A small protein that is to recognize cellular retinoic acid-binding protein 1 faces two kinds of chemistry at one site. The target's strands offer backbone hydrogen bonds among charged and nonpolar side chains, while its helices present mostly aliphatic surface. The 63-residue minibinder examined here met them with a strand and three helices.

Target sequence: MVEQDNMDAYLAALDINFALRKIVCLLKPTKEITHDPATGTMKIKTITTFKNFFMDFVIGKEFTEDLGPVDGRTCQTTVSWEGDKLLCVQRGEKQGRGWTHWLEGNKLHLELRVEDVVAKQVFQKE

Starting binder: PSEADLRFVRALNGENAHLPDGRFRYSQGEPSEADRREIERLLREEGMTADQFLDRMEPFIRR

Nothing was measured: the structures were computed, and every effect on binding was judged from a prediction model's assessment of the interface. Each round altered the reference, meaning the best design up to that point, and mutations were carried forward only when the variant ranked better.

Round 1 changed V to L at position 9, in the binder's first helix, where the valine had no consistent partner. Predicted affinity was about the same. The leucine reached target H35, but binder G22 lost its backbone hydrogen bond to that residue, so gain and loss may have cancelled.

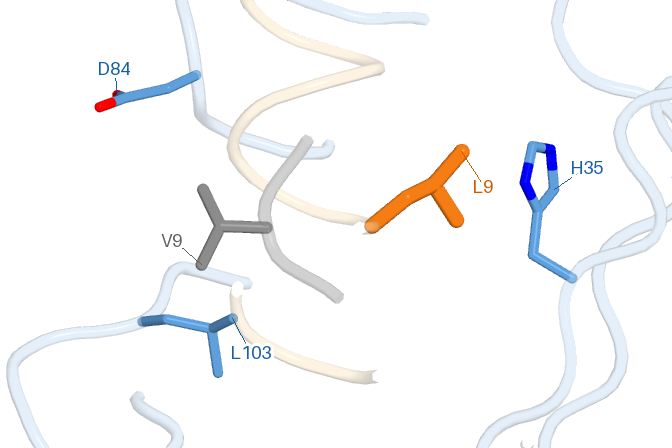
V to L at position 9 near target H35, D84 and L103, with the old side chain gray, the new one orange and target residues blue. The close-ups each come from a single predicted structure, whose polar contacts are dashed; the description keeps to bonds found in a majority of the models.

Round 2 tried R to K at position 23, on the binder's strand, where the arginine lay against target E32. The variant ranked level with the reference. Lysine formed a salt bridge with E32, while the backbone bond from binder G22 was again lost. Exchanging one cation for another probably altered little overall.

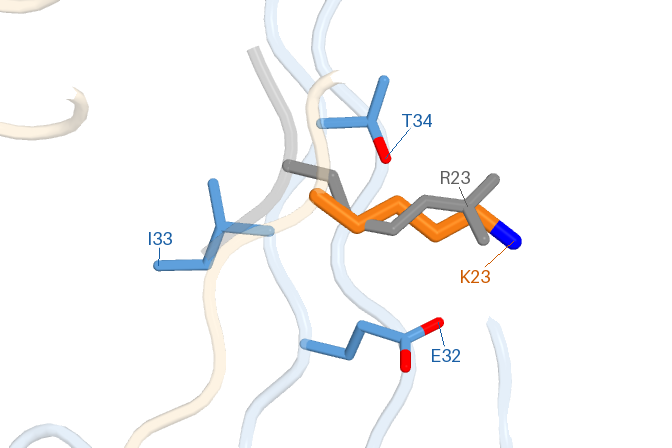
R to K at position 23, with target E32, I33 and T34.

Round 3 made R to Q at position 63, the binder's C-terminus. The arginine had touched target Y10, W99 and L112, hydrogen-bonding to Y10 and, through its backbone, to K31. Predicted affinity was higher, and this became the reference. Glutamine kept those hydrogen bonds and added one to target Q90. A neutral amide plausibly suited this partly nonpolar pocket better than a charge that is costly to strip of water.

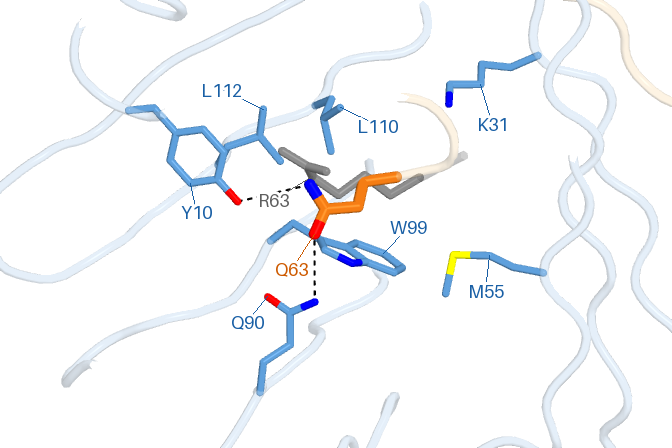
R to Q at position 63, among target Y10, K31, Q90, W99 and L112.

Round 4 combined R to V at position 23 with F to I at position 60, in the third helix. In the reference, the arginine was salt-bridged to target E32, and the phenylalanine rested on target L11, L14 and I16. The pair ranked far better, and both were carried forward. Valine still touched E32, while the isoleucine and neighboring binder P59 settled against target V70. A smaller, branched side chain may have let the helix end seat more comfortably, though neither mutation was tested alone.

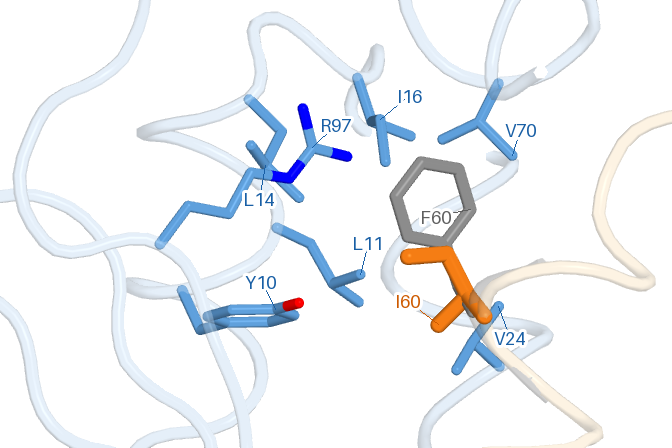
F to I at position 60, with target L11, L14, I16 and V70.

In round 5 the mutation was E to L at position 38, a second-helix residue lying against target L26. The ranking hardly moved. Leucine met the same partner, suggesting that the glutamate's methylene groups already supplied what this contact could use.

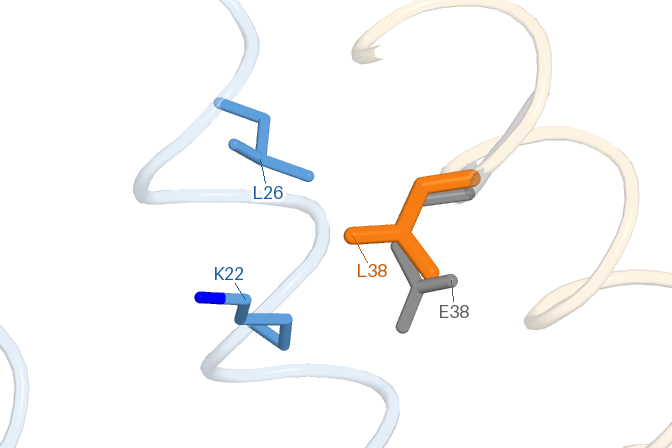
E to L at position 38, beside target K22 and L26.

Round 6 tested I to R at position 60, where the isoleucine touched target V70. Predicted affinity was far lower. Arginine made a salt bridge with target D71 and a hydrogen bond to the backbone of L67, but it also lay against nonpolar L11 and I16, close to positively charged R97. Partial burial of its charge and repulsion probably outweighed the new polar bonds.

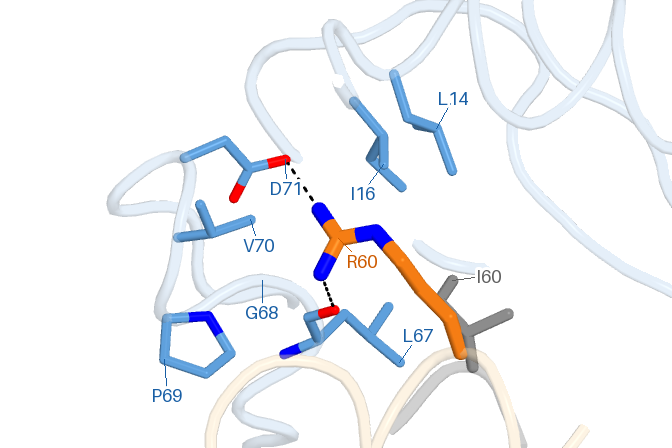
I to R at position 60, with target I16, L67, V70 and D71.

Round 7 introduced Y to E at position 26, in the binder's strand. The tyrosine had paired its backbone with target K31 and nestled among L103, K107, L108, F123, Q124 and K125. This variant ranked worse. Glutamate touched only target K28 and F123, and the strand's backbone pairing shifted. The ring had apparently helped hold the strand in register.

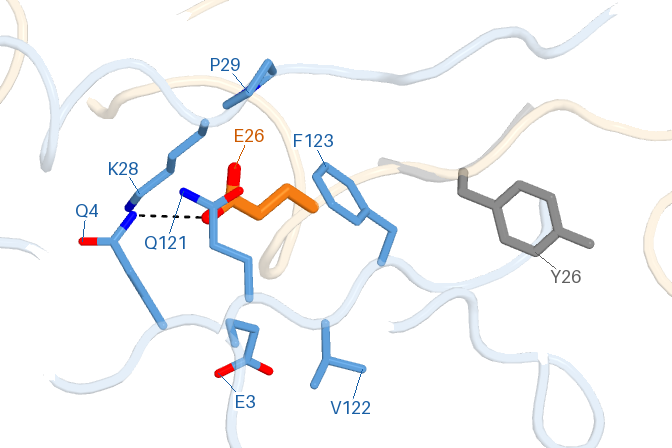
Y to E at position 26, with the old binder laid onto the new pose near target K28, P29 and F123.

Round 8 exchanged L to I at position 54, where the third helix met target F50, K51 and F53. Predicted affinity was essentially unchanged. Isoleucine kept the same partners, so this patch seemed indifferent to where the side chain branched.

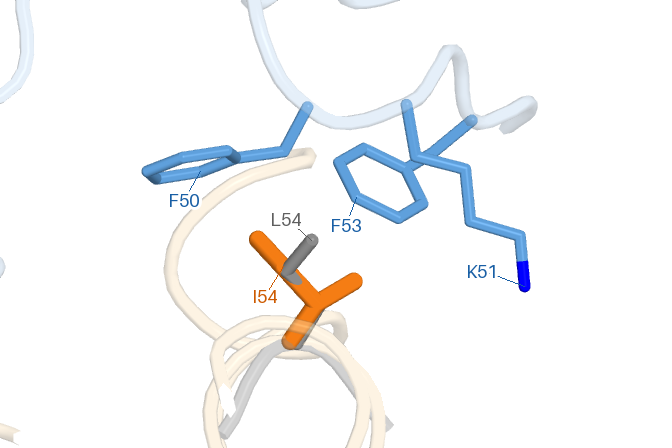
L to I at position 54, against target F50, K51 and F53.

Round 9 made F to A at position 24, a strand residue whose only steady contact was a backbone hydrogen bond with target I33. The variant ranked better and became the reference. Alanine preserved that bond, while binder D5 gained a hydrogen bond to target H35, and binder D5 and L6 reached target P37. Removing the ring may have let the first helix approach more closely.

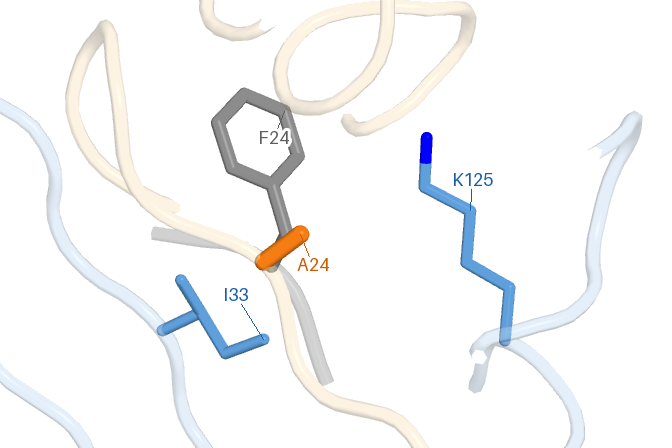
F to A at position 24, near target I33 and K125.

Round 10 paired N to T at position 13 with R to G at position 56. The asparagine, in the first helix, had only grazed target K125; the arginine, in the third, had leaned on target L20 and hydrogen-bonded to the backbone of P69. Predicted affinity was lower. Threonine reached target H35, glycine scarcely met P69, and binder D5 lost its bond to H35. Losing the arginine's contacts and placing flexible glycine in a helix were plausible causes, but the threonine could not be excluded.

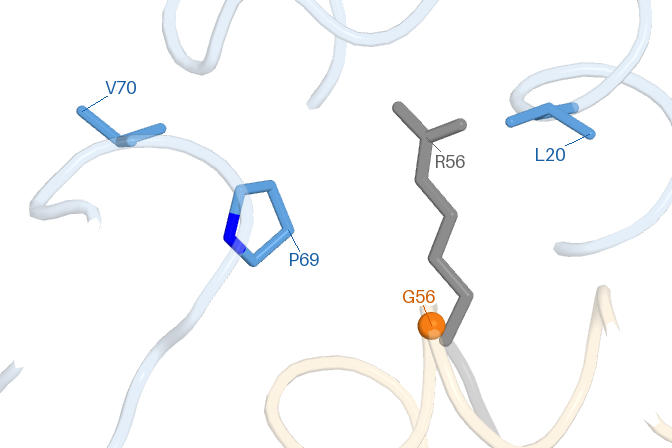
R to G at position 56, with target L20, P69 and V70.

Round 11 joined Y to F at position 26 with I to L at position 61. The tyrosine occupied the patch around target L108 and F123, and the isoleucine, in the third helix, touched target L27 and F53. The ranking stayed about the same. Both replacements retained those contacts, as might be expected of such similar side chains, and the leucine's added backbone bond to target T46 brought no evident benefit.

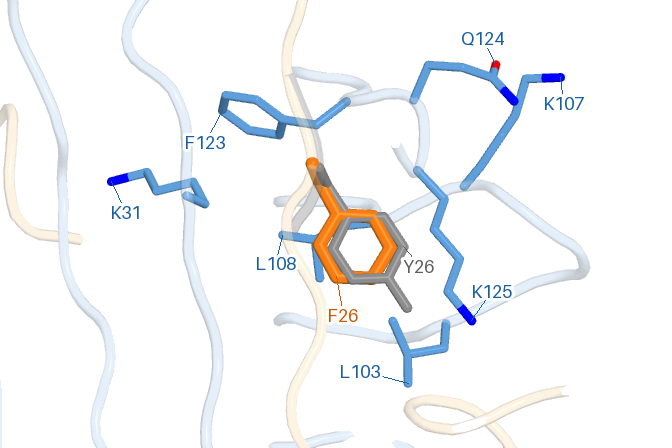
Y to F at position 26, among target L103, K107, L108 and F123.

Round 12 took Y to F at position 26 alone, within the same patch. Predicted affinity was comparable to that of the reference. Phenylalanine reproduced the tyrosine's contacts, which, taken with the glutamate result, suggested that the ring mattered and the hydroxyl was dispensable.

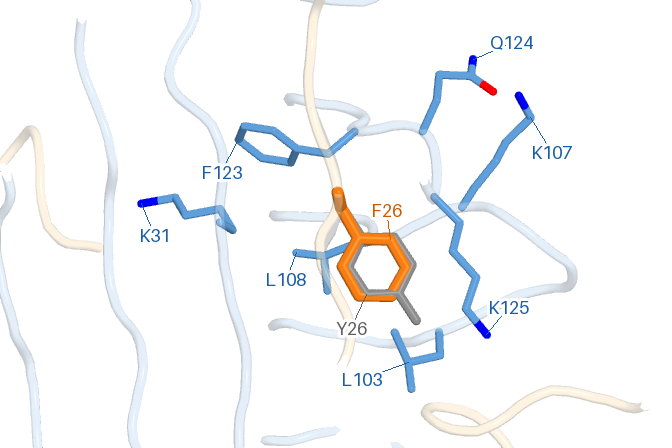
Y to F at position 26, with target K31, L108, F123, Q124 and K125.

Round 13 brought together D to I at position 21, V to R at position 23 and A to L at position 50. The aspartate, in a loop, had no regular partner; the valine touched target E32, and the alanine, in the third helix, target F50. Predicted affinity was higher, and all three entered the reference. Isoleucine lay against target D36, the restored arginine hydrogen-bonded to target T34, and leucine stayed on F50. Extra nonpolar contact may have helped, but the contributions could not be separated.

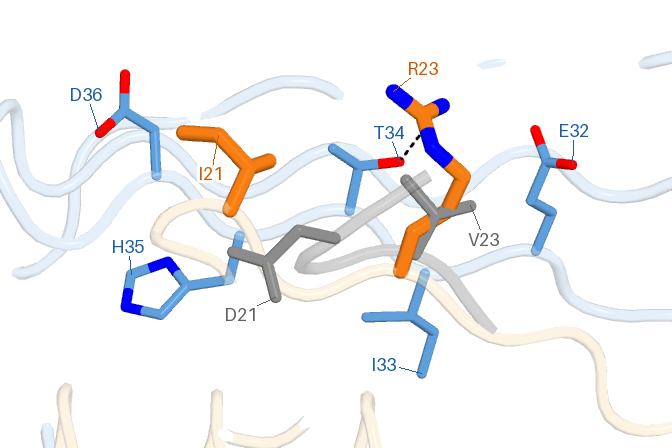
V to R at position 23 and D to I at position 21, along target E32, T34 and D36.

Round 14 reversed a charge with E to R at position 58, where the third helix touched target F53. The variant ranked alongside the reference. Arginine rested on the same ring, so the contact probably depended on carbon atoms common to both side chains.

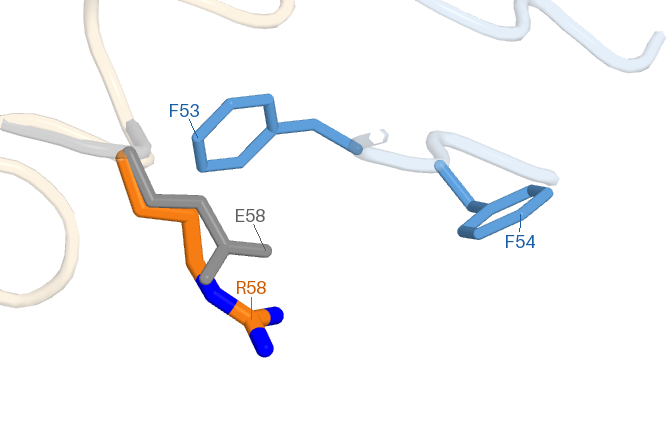
E to R at position 58, beside target F53 and F54.

Round 15 combined R to T at position 23 with E to A at position 58, whose target partners had been T34 and F53, respectively. No clear change in predicted affinity followed. Threonine hydrogen-bonded to T34 and the backbone of target I33, and alanine still reached F53, although binder R62 lost its salt bridge to target E65. Neither position appeared to need a long, charged side chain.

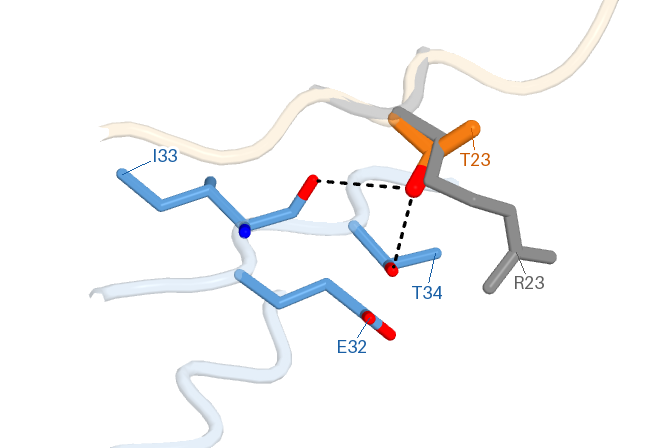
R to T at position 23, with target E32, I33 and T34.

Round 16 tried R to Y at position 25. This strand arginine touched target T30 and E126 and formed a salt bridge with E32, but sat near the like charge of K45. The two designs ranked about equally. Tyrosine hydrogen-bonded to E32 and added contact with target I47, which, with relief of the repulsion, perhaps offset the lost salt bridge.

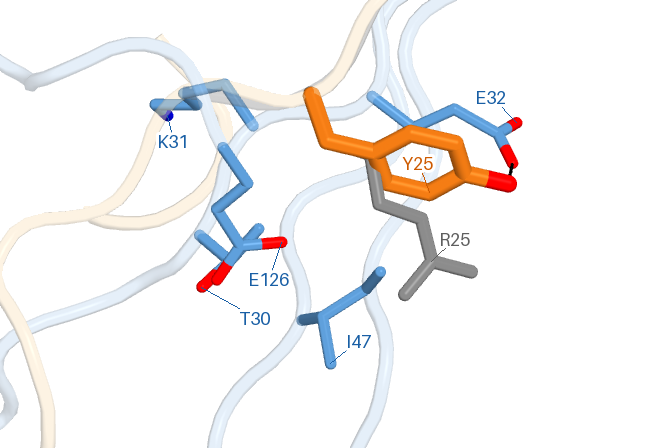
R to Y at position 25, among target T30, E32, I47 and E126.

Round 17 made Q to L at position 28, in the loop after the strand. The glutamine touched target K28 and F123 and hydrogen-bonded to Q4 and the backbones of E3 and V122. Predicted affinity held roughly steady. Leucine gave up those bonds but kept the backbone pairing with target P29 and gained packing against P29 and Q121, apparently an even trade.

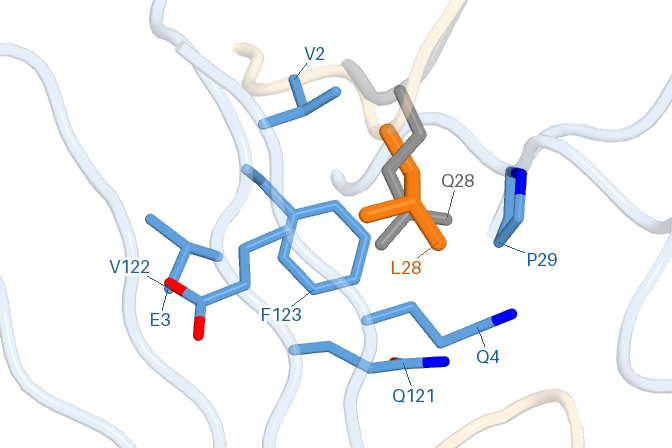
Q to L at position 28, with target E3, Q4, P29, Q121 and F123.

Round 18 combined L to R at position 6, Y to F at position 26 and Q to L at position 28. The first-helix leucine had touched target P37, while the other two residues both met target F123. The ranking was much the same. Arginine found no lasting partner, and the other replacements behaved as they had singly, so the contact at position 6 seemed expendable in this combination.

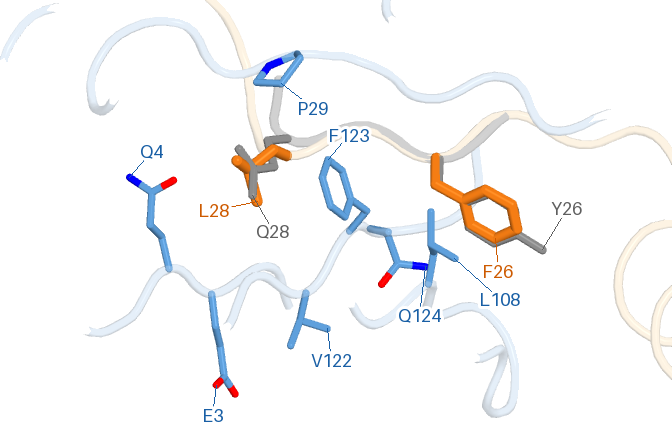
Y to F at position 26 and Q to L at position 28, near target Q4, P29, L108 and F123.

The best design overall was that of round 13, which ranked far better than the start and had a confidently predicted interface. It carried D to I at position 21, F to A at position 24, A to L at position 50, F to I at position 60 and R to Q at position 63, with position 23 back at arginine.

Final binder: PSEADLRFVRALNGENAHLPIGRARYSQGEPSEADRREIERLLREEGMTLDQFLDRMEPIIRQ

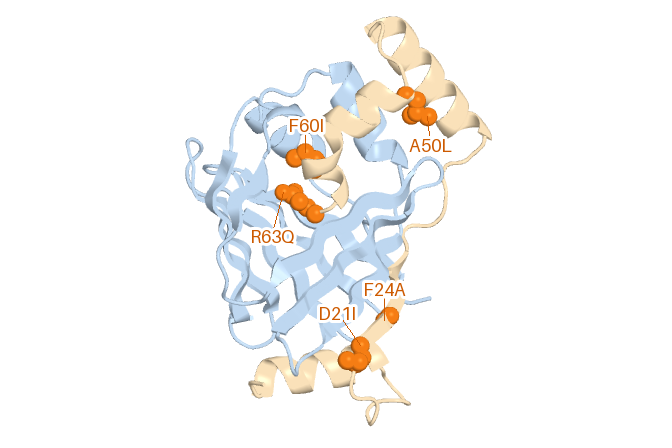
The whole final complex, with the target pale blue, the binder pale orange and side chains that differ from the start as orange spheres.

The predictions favored a binder whose strand paired with the target's backbone, anchored by an aromatic ring, Y or F, at position 26, with small alanine preferred to phenylalanine at 24. At the C-terminal end they favored neutral glutamine at 63 and a compact aliphatic residue at 60, although isoleucine there, like the nonpolar residues at 21 and 50, arrived with other mutations. Binder F8, I39, L42 and F53 supplied further nonpolar packing in the model but were never varied. Positions 9, 23, 25, 28, 38, 54 and 58 tolerated alternatives, and extra contacts there did not by themselves raise predicted affinity. The predictions argued against replacing the ring at 26 with an acid, against a positive charge at 60 near target R97, and, less certainly, against glycine in the helix at 56.